How does an antibody grip a small, acidic protein whose surface mixes carboxylates with exposed hydrophobic side chains? It must cover the oily patches without burying charges that have no partner. The target here is a phosphopantetheine attachment site protein, or one domain of it, from Eubacteriales.

Target sequence: MEKQSIIDILTDVKDGIDYENEKNLIDDELLDSFDVVAIVGELDETFDIEITMDDMIPENFNSVDAICALVQKLQEA

The binder is an antibody Fv, starting as: VH: QVQLVQSGAEVKKPGASVKVSCKASGYDFAIHFMHWVRQAPGQGLEWMGYILAAGGKEKYNEKFKGKATMTSDTSASTAYMELSSLRSDDTAVYYCARLAVFYGAEDYWGQGTTVTVSS VL: DIVMTQSPSTLSASVGDRVTITCKASQSVYSYLAWYQQKPGKAPKLLISDASKLQSGVPSRFSGSGSGTEFTLTISSLQPDDFATYFCQQTDLSPLTFGQGTKLEIK

A model of the two together, with the target as the first chain:
């Protein structure tokens, strides 16, 4: 459920990417810094969390699963 | 062209305050982090913190909490940093900078604002 | 706070020399390390990000290497425009911290 909401957010920011299977969203430059800041804004609002610059590293944004893990981590803080 | 233009040099007495401005152009100000970095005379660089207008995000180096207050005016594409209760050791050049978030992104720095605190 | 220690503090060299500056972190910063050049009266200029990624417009004589706690900036053949102060910066954790700087002077 949370995973599909995150995929919907990603798709709204940038369509045409196979988010279910992609593991290198940042490393392959499929998302740029503008995309990531927009995604962060939507994630913060949707999940009532606060993503900081320290969180904005490729390990956290290279895949939907990584983004889900970051969101869950911040929801528990 | 991305450009960061800071306000002019300031001379202040101890106990006063100062507000440095950093006007951005050539990019979407609201969705990029703006960092503040200081450099005391003859010294290295110290990171003071950042502000991101989108979502109202900010983070301070603990060393500067209570000393510095970072704000922004998105309609003017301008970031501000206010320094309170100035002391002589606050004398420094203060830079605003849009630092890269991920690889391949570009850095942009303001020209620096010299703040001199003397009696 | 992650302490970044540069060596040497001052380096004298001649045009054409190969120059190496070292930066050590007090704990692993993985590859999250940047190198900056600064000339008197000017803002710092980013040369290298992520330990080894050369920035656009930076001459290829500059290179960076290292990971974890030890990093190097190398200038393969020093040019007159390269005399400046160089800083490393860790970009892993807030507060972001800089090395104390290495002043590269004409011999």
């Amino acid at each position: 459920m949370e995973k599909q909401s995150i995929i919907d957010i990603l798709t709204d920011v940038k369509d045409g990417i196979d988010y279910e299977n992609e593991k290198n969203l940042i490393d392959d430059e499929l998302l740029d810094s503008f995309d990531v800041v927009a995604i962060v804004g939507e994630l913060d609002e949707t999940f009532d969390i606060e993503i900081t610059m320290d969180d904005m590293i490729p390990e956290n944004f290279n895949s939907v699963d990584a983004i889900c893990a970051l969101v869950q981590k911040l929801q528990e803080a | 062209q991305v450009q960061l233009v800071q306000s002019g040099a300031e001379v202040k007495k101890p106990g006063a305050s100062v507000k440095v401005s950093c006007k951005a152009s050539g990019y979407d100000f609201a969705i990029h982090f703006m960092h503040w970095v200081r450099q005391a005379p003859g010294q290295g660089l110290e990171w003071m913190g950042y502000i991101l207008a989108a979502g109202g995000k900010e983070k301070y180096n603990e060393k500067f909490k209570g000393k510095a207050t970072m704000t922004s005016d998105t309609s003017a594409s301008t970031a501000y940093m206010e320094l309170s209760s100035l002391r002589s050791d606050d004398t420094a050049v203060y830079y605003c900078a849009r630092l890269a978030v991920f690889y391949g992104a570009e850095d942009y720095w303001g020209q620096g604002t010299t703040v001199t605190v003397s009696s | 706070d992650i302490v970044m220690t540069q060596s040497p503090s001052t380096l004298s060299a001649s045009v054409g020399d190969r120059v190496t500056i070292t930066c050590k972190a007090s704990q692993s910063v993985y590859s999250y390390l940047a190198w900056y050049q600064q000339k008197p009266g000017k803002a710092p200029k980013l040369l290298i990000s992520d330990a080894s990624k050369l920035q656009s417009g930076v001459p290829s004589r500059f290179s960076g290497s290292g990971s974890g706690t030890e990093f190097t900036l190398t200038i393969s053949s020093l040019q007159p425009d390269d005399f400046a102060t160089y800083f490393c910066q860790q970009t892993d954790l807030s507060p972001l911290t800089f090395g104390q700087g290495t002043k590269l002077e004409i011999k």

The structures and all effects on binding come from a prediction model, so they are plausible estimates rather than measurements. Binder residues are marked VH or VL and numbered sequentially along each chain. Each trial is compared with the template, the best design so far.

## Trial 1: VH Phe33

Problem: What follows from changing VH Phe33 to Leu in CDR-H1?

Solution: Predicted affinity falls, and the template stays. The Phe ring lies against target Met53 and Met56, and aromatic faces generally pair well with methionine. Leu may offer too little surface, but this variant cannot be placed reliably, so its contacts are unknown.

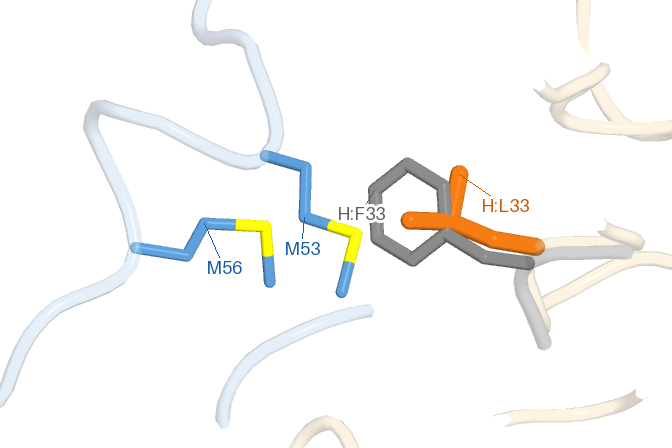
VH Phe33 to Leu, overlaid on the template's pose, with the old side chain gray, the new one orange, and target Met53 and Met56 blue. In every panel, a dashed line is a polar contact in that particular model; the text counts only contacts that most of the models share.

## Trial 2: VH Gly55

Problem: How does the design respond to VH Gly55 to Leu in CDR-H2?

Solution: The change is expected to enhance affinity greatly, and it enters the template. Gly makes no lasting contact, whereas Leu rests on Val37, Val40 and Gly41 of a target helix. Covering this nonpolar patch probably outweighs the contacts lost between VH His32 and target Phe34, and between VH Val101 and target Met56.

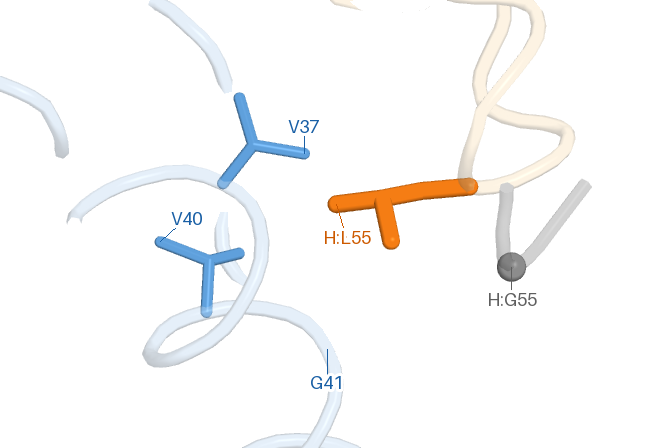
VH Gly55 to Leu, with target Val37, Val40 and Gly41.

## Trial 3: VH Phe102

Problem: What does VH Phe102 to Leu do in CDR-H3?

Solution: Predicted affinity is about the same, so the template keeps Phe. Leu still meets target Val36, Met56 and Ile57, though it no longer reaches Pro58. An aliphatic side chain seems able to do most of the ring's work.

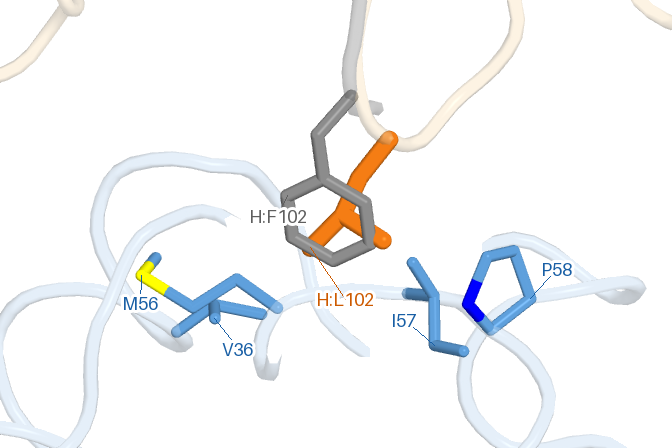
VH Phe102 to Leu, with target Val36, Met56, Ile57 and Pro58.

## Trial 4: VH His32 and Tyr50

Problem: What happens when VH His32 to Lys in CDR-H1 accompanies VH Tyr50 to Trp in CDR-H2?

Solution: Predicted affinity falls sharply, and neither change is kept. Lys hydrogen-bonds to target Ser33, which His only grazes. Trp still touches target Met53 but lacks Tyr's hydrogen bond to its backbone. Elsewhere, VH Val101 gains target Met53 and VH Leu55 loses target Gly41. The missing backbone bond is a plausible cost, but neither change is tested alone.

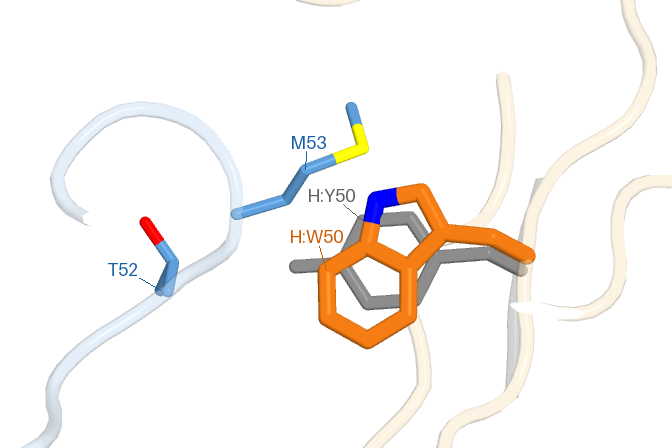
VH Tyr50 to Trp, with target Thr52 and Met53.

## Trial 5: VH Leu99

Problem: What is the effect of VH Leu99 to Ser in CDR-H3?

Solution: Predicted affinity rises, and Ser joins the template. Neither side chain makes a persistent target contact, so the effect is probably indirect. VH Val101 now meets target Val36 and Met56, and VH Ile31 reaches target Ser33. The smaller residue may let the loops settle closer.

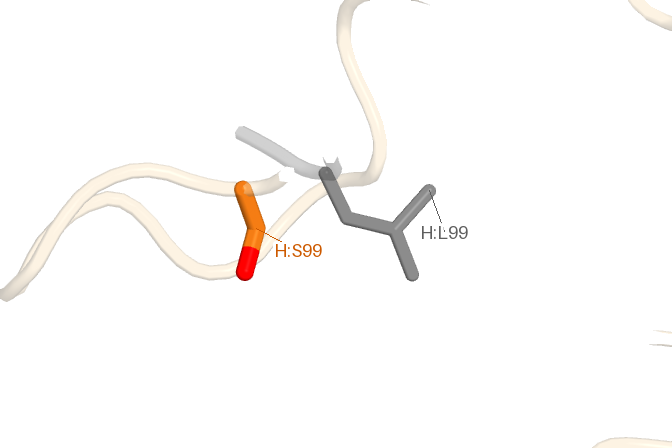
VH Leu99 to Ser, with no target residue near enough to show.

## Trial 6: VL Asp92

Problem: How does VL Asp92 to Leu in CDR-L3 fare?

Solution: Expected affinity hardly moves, and Asp stays. Both residues merely brush target Asp54. Removing a negative charge near another could relieve repulsion, but these seem too loosely associated for that to matter.

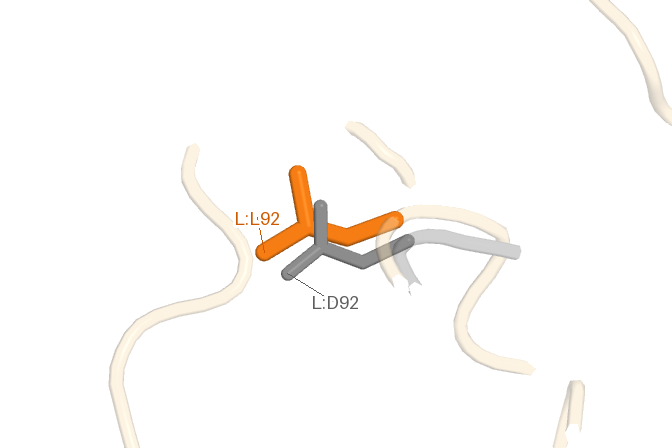
VL Asp92 to Leu, with no target residue close enough to draw.

## Trial 7: VH Val101

Problem: What comes of changing VH Val101 to Leu in CDR-H3?

Solution: Predicted affinity holds level, leaving the template as it is. Leu keeps Val's contacts with target Val36 and Met56 and adds target Ser33 and Val37, while VH Leu55 loses target Gly41. Touching more residues need not mean a better fit.

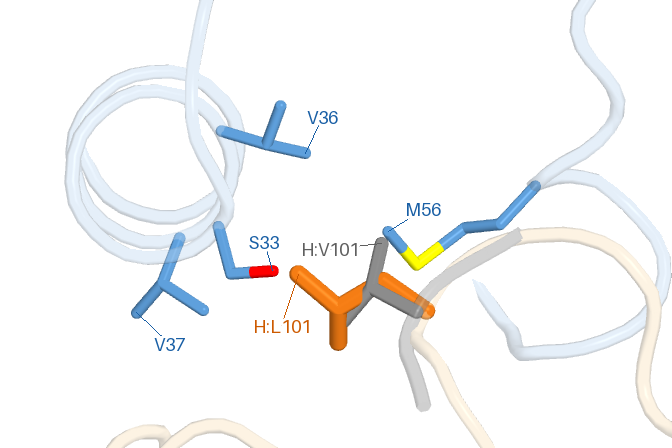
VH Val101 to Leu, with target Ser33, Val36, Val37 and Met56.

## Trial 8: VL Asp92

Problem: What does an aromatic change, VL Asp92 to Tyr, bring?

Solution: Affinity is expected to stay much the same, and Tyr is not adopted. Like Asp, it only skims target Asp54, so the ring apparently finds no surface to cover.

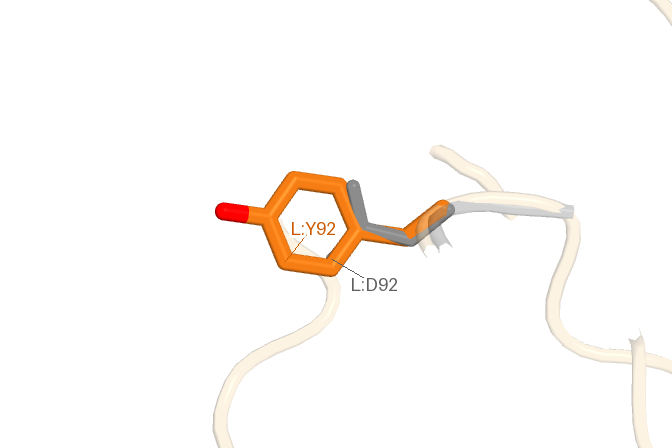
VL Asp92 to Tyr, with no target residue near enough to show.

## Trial 9: VH Phe33 and VL Tyr32

Problem: What results from pairing VH Phe33 to Met with VL Tyr32 to Asn in CDR-L1?

Solution: The pair is expected to reduce affinity greatly and is dropped. The new Met touches target Met53 but misses Met56, and Asn gives up Tyr's faint contact with target Ile57. VH Leu55 also loses target Gly41. A need for the VH ring would fit trial 1, although the VL change may share the blame.

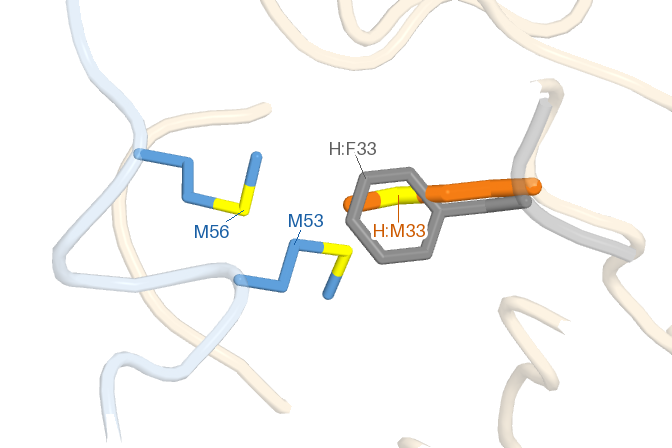
VH Phe33 to Met, with target Met53 and Met56.

## Trial 10: VH Lys57

Problem: How does VH Lys57 to Arg in CDR-H2 compare with the template?

Solution: Predicted affinity is essentially unchanged, so Lys remains. Both form a salt bridge with target Asp44 and a hydrogen bond to the backbone of target Ile51. Arg also pairs with target Glu50, while VH Lys59 switches from target Asp54 to Glu50 and VH Leu55 loses target Gly41. Gains and losses may simply cancel.

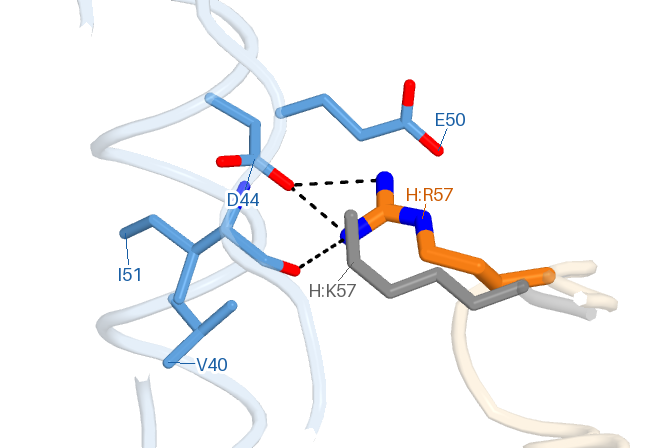
VH Lys57 to Arg, with target Val40, Asp44, Glu50 and Ile51.

## Trial 11: VH Phe102 and VL Asp92

Problem: What do VH Phe102 to Leu and VL Asp92 to Tyr do together?

Solution: They leave predicted affinity about where it is, and neither is carried forward. Leu retains target Ile26, Val36, Met56, Ile57 and Phe61 but loses Pro58, while Tyr stays at the fringe of target Asp54. VH Val101 gains target Val37 as VH Leu55 loses target Gly41. The result matches those of the separate changes.

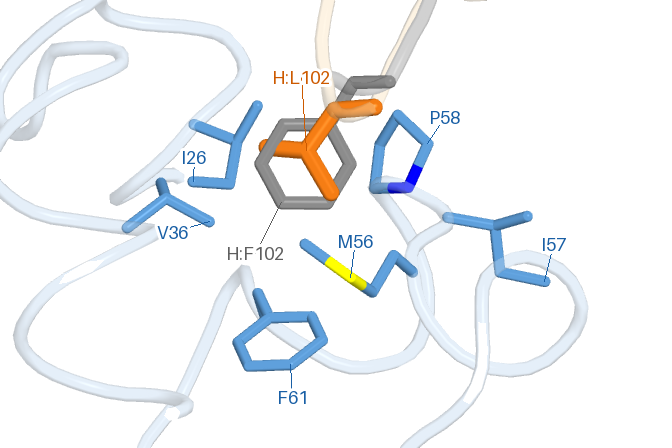
VH Phe102 to Leu, with target Ile26, Val36, Met56, Ile57, Pro58 and Phe61.

## Trial 12: VL Asp92

Problem: What follows a charge reversal, VL Asp92 to Lys?

Solution: No real shift in affinity is predicted, and the template stands. Lys could in principle pair with target Asp54, yet it comes only into glancing contact, as Asp does. Neighbouring VL Leu93 loses its contact with that target residue. Opposite charge seems of little use without suitable geometry.

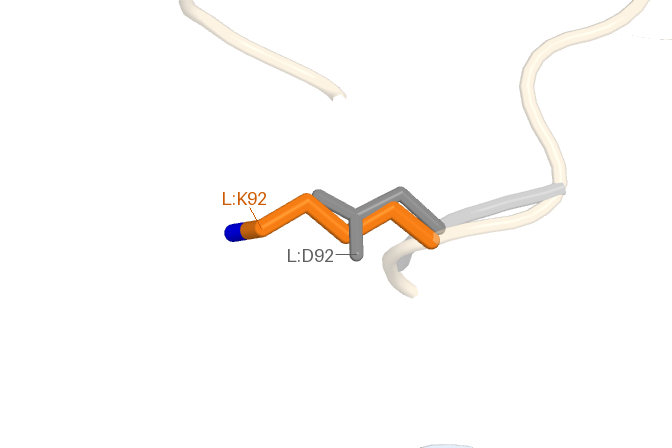
VL Asp92 to Lys, with no target residue close enough to draw.

## Trial 13: VH Phe102 and Glu106

Problem: What happens when VH Phe102 to Leu is combined with VH Glu106 to Phe, both in CDR-H3?

Solution: Predicted affinity rises, and both changes enter the template. Leu keeps all the ring's partners, including target Pro58, while neither Glu nor Phe at VH 106 steadily touches the target. VH Val101 gains target Val37 and VH Tyr103 gains target Pro58. VH Leu55 loses target Gly41, and VH Lys59 loses its salt bridge to target Asp54.

Since Leu is neutral in trials 3 and 11, VH Phe106 may help by reshaping or supporting the loop. It is never tried alone, however, so the gain belongs to the pair.

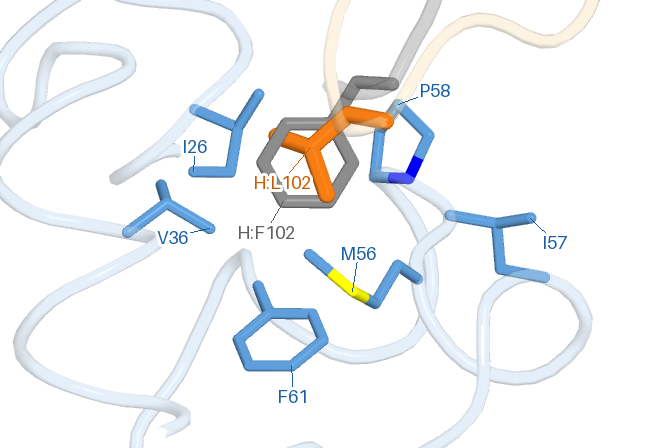
VH Phe102 to Leu, with target Ile26, Val36, Met56, Ile57, Pro58 and Phe61.

## Trial 14: VH Val101

Problem: How does the design respond to VH Val101 to Thr?

Solution: This change is expected to reduce affinity, so Val stays. Val lies against target Ser33, Val37 and Met56. Thr hydrogen-bonds to target Ser33 and touches Val36 but leaves Val37 and Met56, the latter now contacted by VH Leu52. Given that Leu is tolerated in trial 7, nonpolar character probably matters more here than exact size.

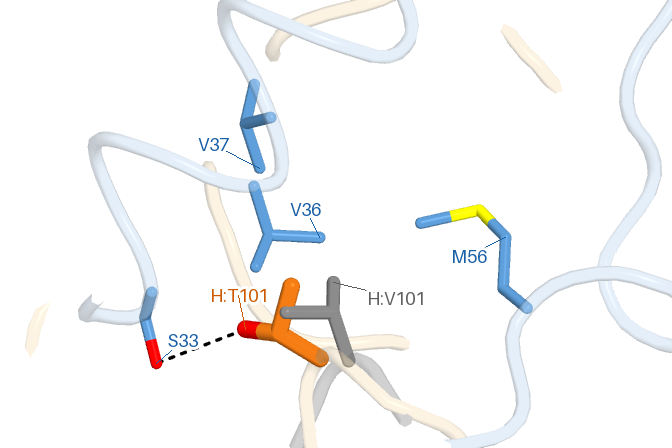
VH Val101 to Thr, with target Ser33, Val36, Val37 and Met56.

## Trial 15: VH Ile31

Problem: What is the effect of VH Ile31 to Val in CDR-H1?

Solution: Predicted affinity stays roughly level, and Ile is retained. Val covers the same target residues, Ser33, Phe34 and Val37, and VH Asp28 now touches target Phe34. Ile's extra carbon appears dispensable.

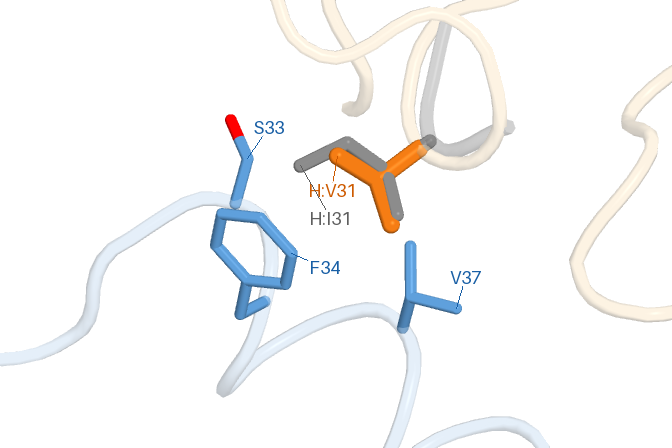
VH Ile31 to Val, with target Ser33, Phe34 and Val37.

## Trial 16: VL Ser94

Problem: What does VL Ser94 to Thr do in CDR-L3?

Solution: Expected affinity is little altered, and the template keeps Ser. Both hydrogen-bond to target Asp54 through backbone and side chain. Thr also rests against that residue, but the shared hydrogen bonds probably count for more.

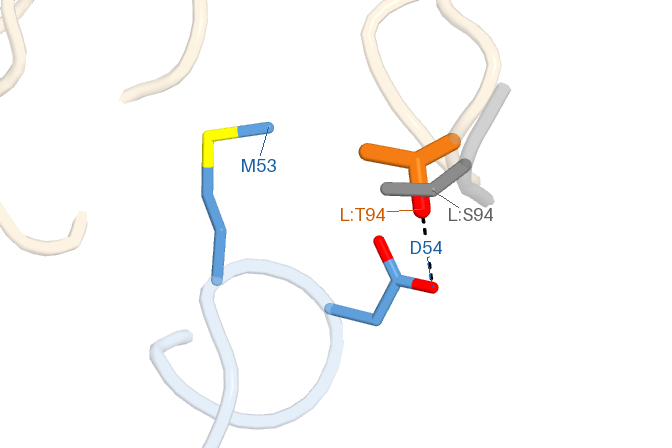
VL Ser94 to Thr, with target Met53 and Asp54.

## What the predictions favor

The best design is the template from trial 13: VH: QVQLVQSGAEVKKPGASVKVSCKASGYDFAIHFMHWVRQAPGQGLEWMGYILAALGKEKYNEKFKGKATMTSDTSASTAYMELSSLRSDDTAVYYCARSAVLYGAFDYWGQGTTVTVSS VL: DIVMTQSPSTLSASVGDRVTITCKASQSVYSYLAWYQQKPGKAPKLLISDASKLQSGVPSRFSGSGSGTEFTLTISSLQPDDFATYFCQQTDLSPLTFGQGTKLEIK

It carries VH Gly55 to Leu, Leu99 to Ser, Phe102 to Leu and Glu106 to Phe. Its predicted affinity is far above that of the start, and its interface is modelled with confidence.

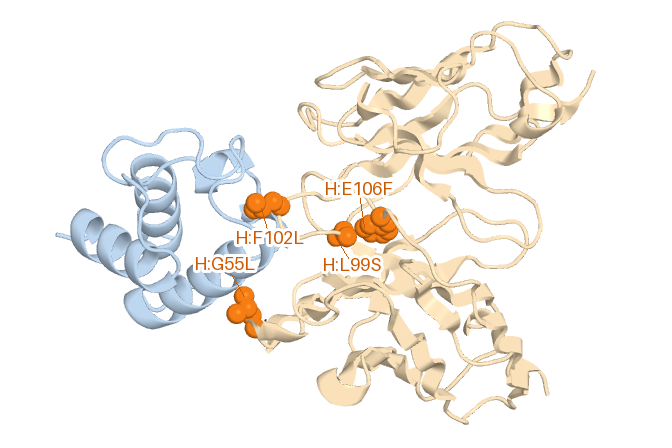
The final complex, with the target pale blue, the binder pale orange, and side chains that differ from the start as orange spheres.

The predictions favor broad nonpolar coverage. VH Leu55 covers target Val37 and Val40, and VH Phe33 spans target Met53 and Met56. Leu or Phe at VH 102 fits the patch around target Val36, Met56 and Ile57. Val or Leu suits VH 101, and Ile or Val suits VH 31. Behind the interface, VH Ser99 is favored, as is VH Phe106 alongside Leu102.

Polar contacts complete the site: Lys or Arg at VH 57 for target Asp44, Ser or Thr at VL 94 for target Asp54, and VH Tyr50 for the backbone of target Met53. VL 92 is indifferent to the residues tried.

The predictions disfavor Leu at VH 33 and polar Thr at VH 101. They also weigh heavily against VH Lys32 with VH Trp50, and VH Met33 with VL Asn32, although those changes are judged only as pairs.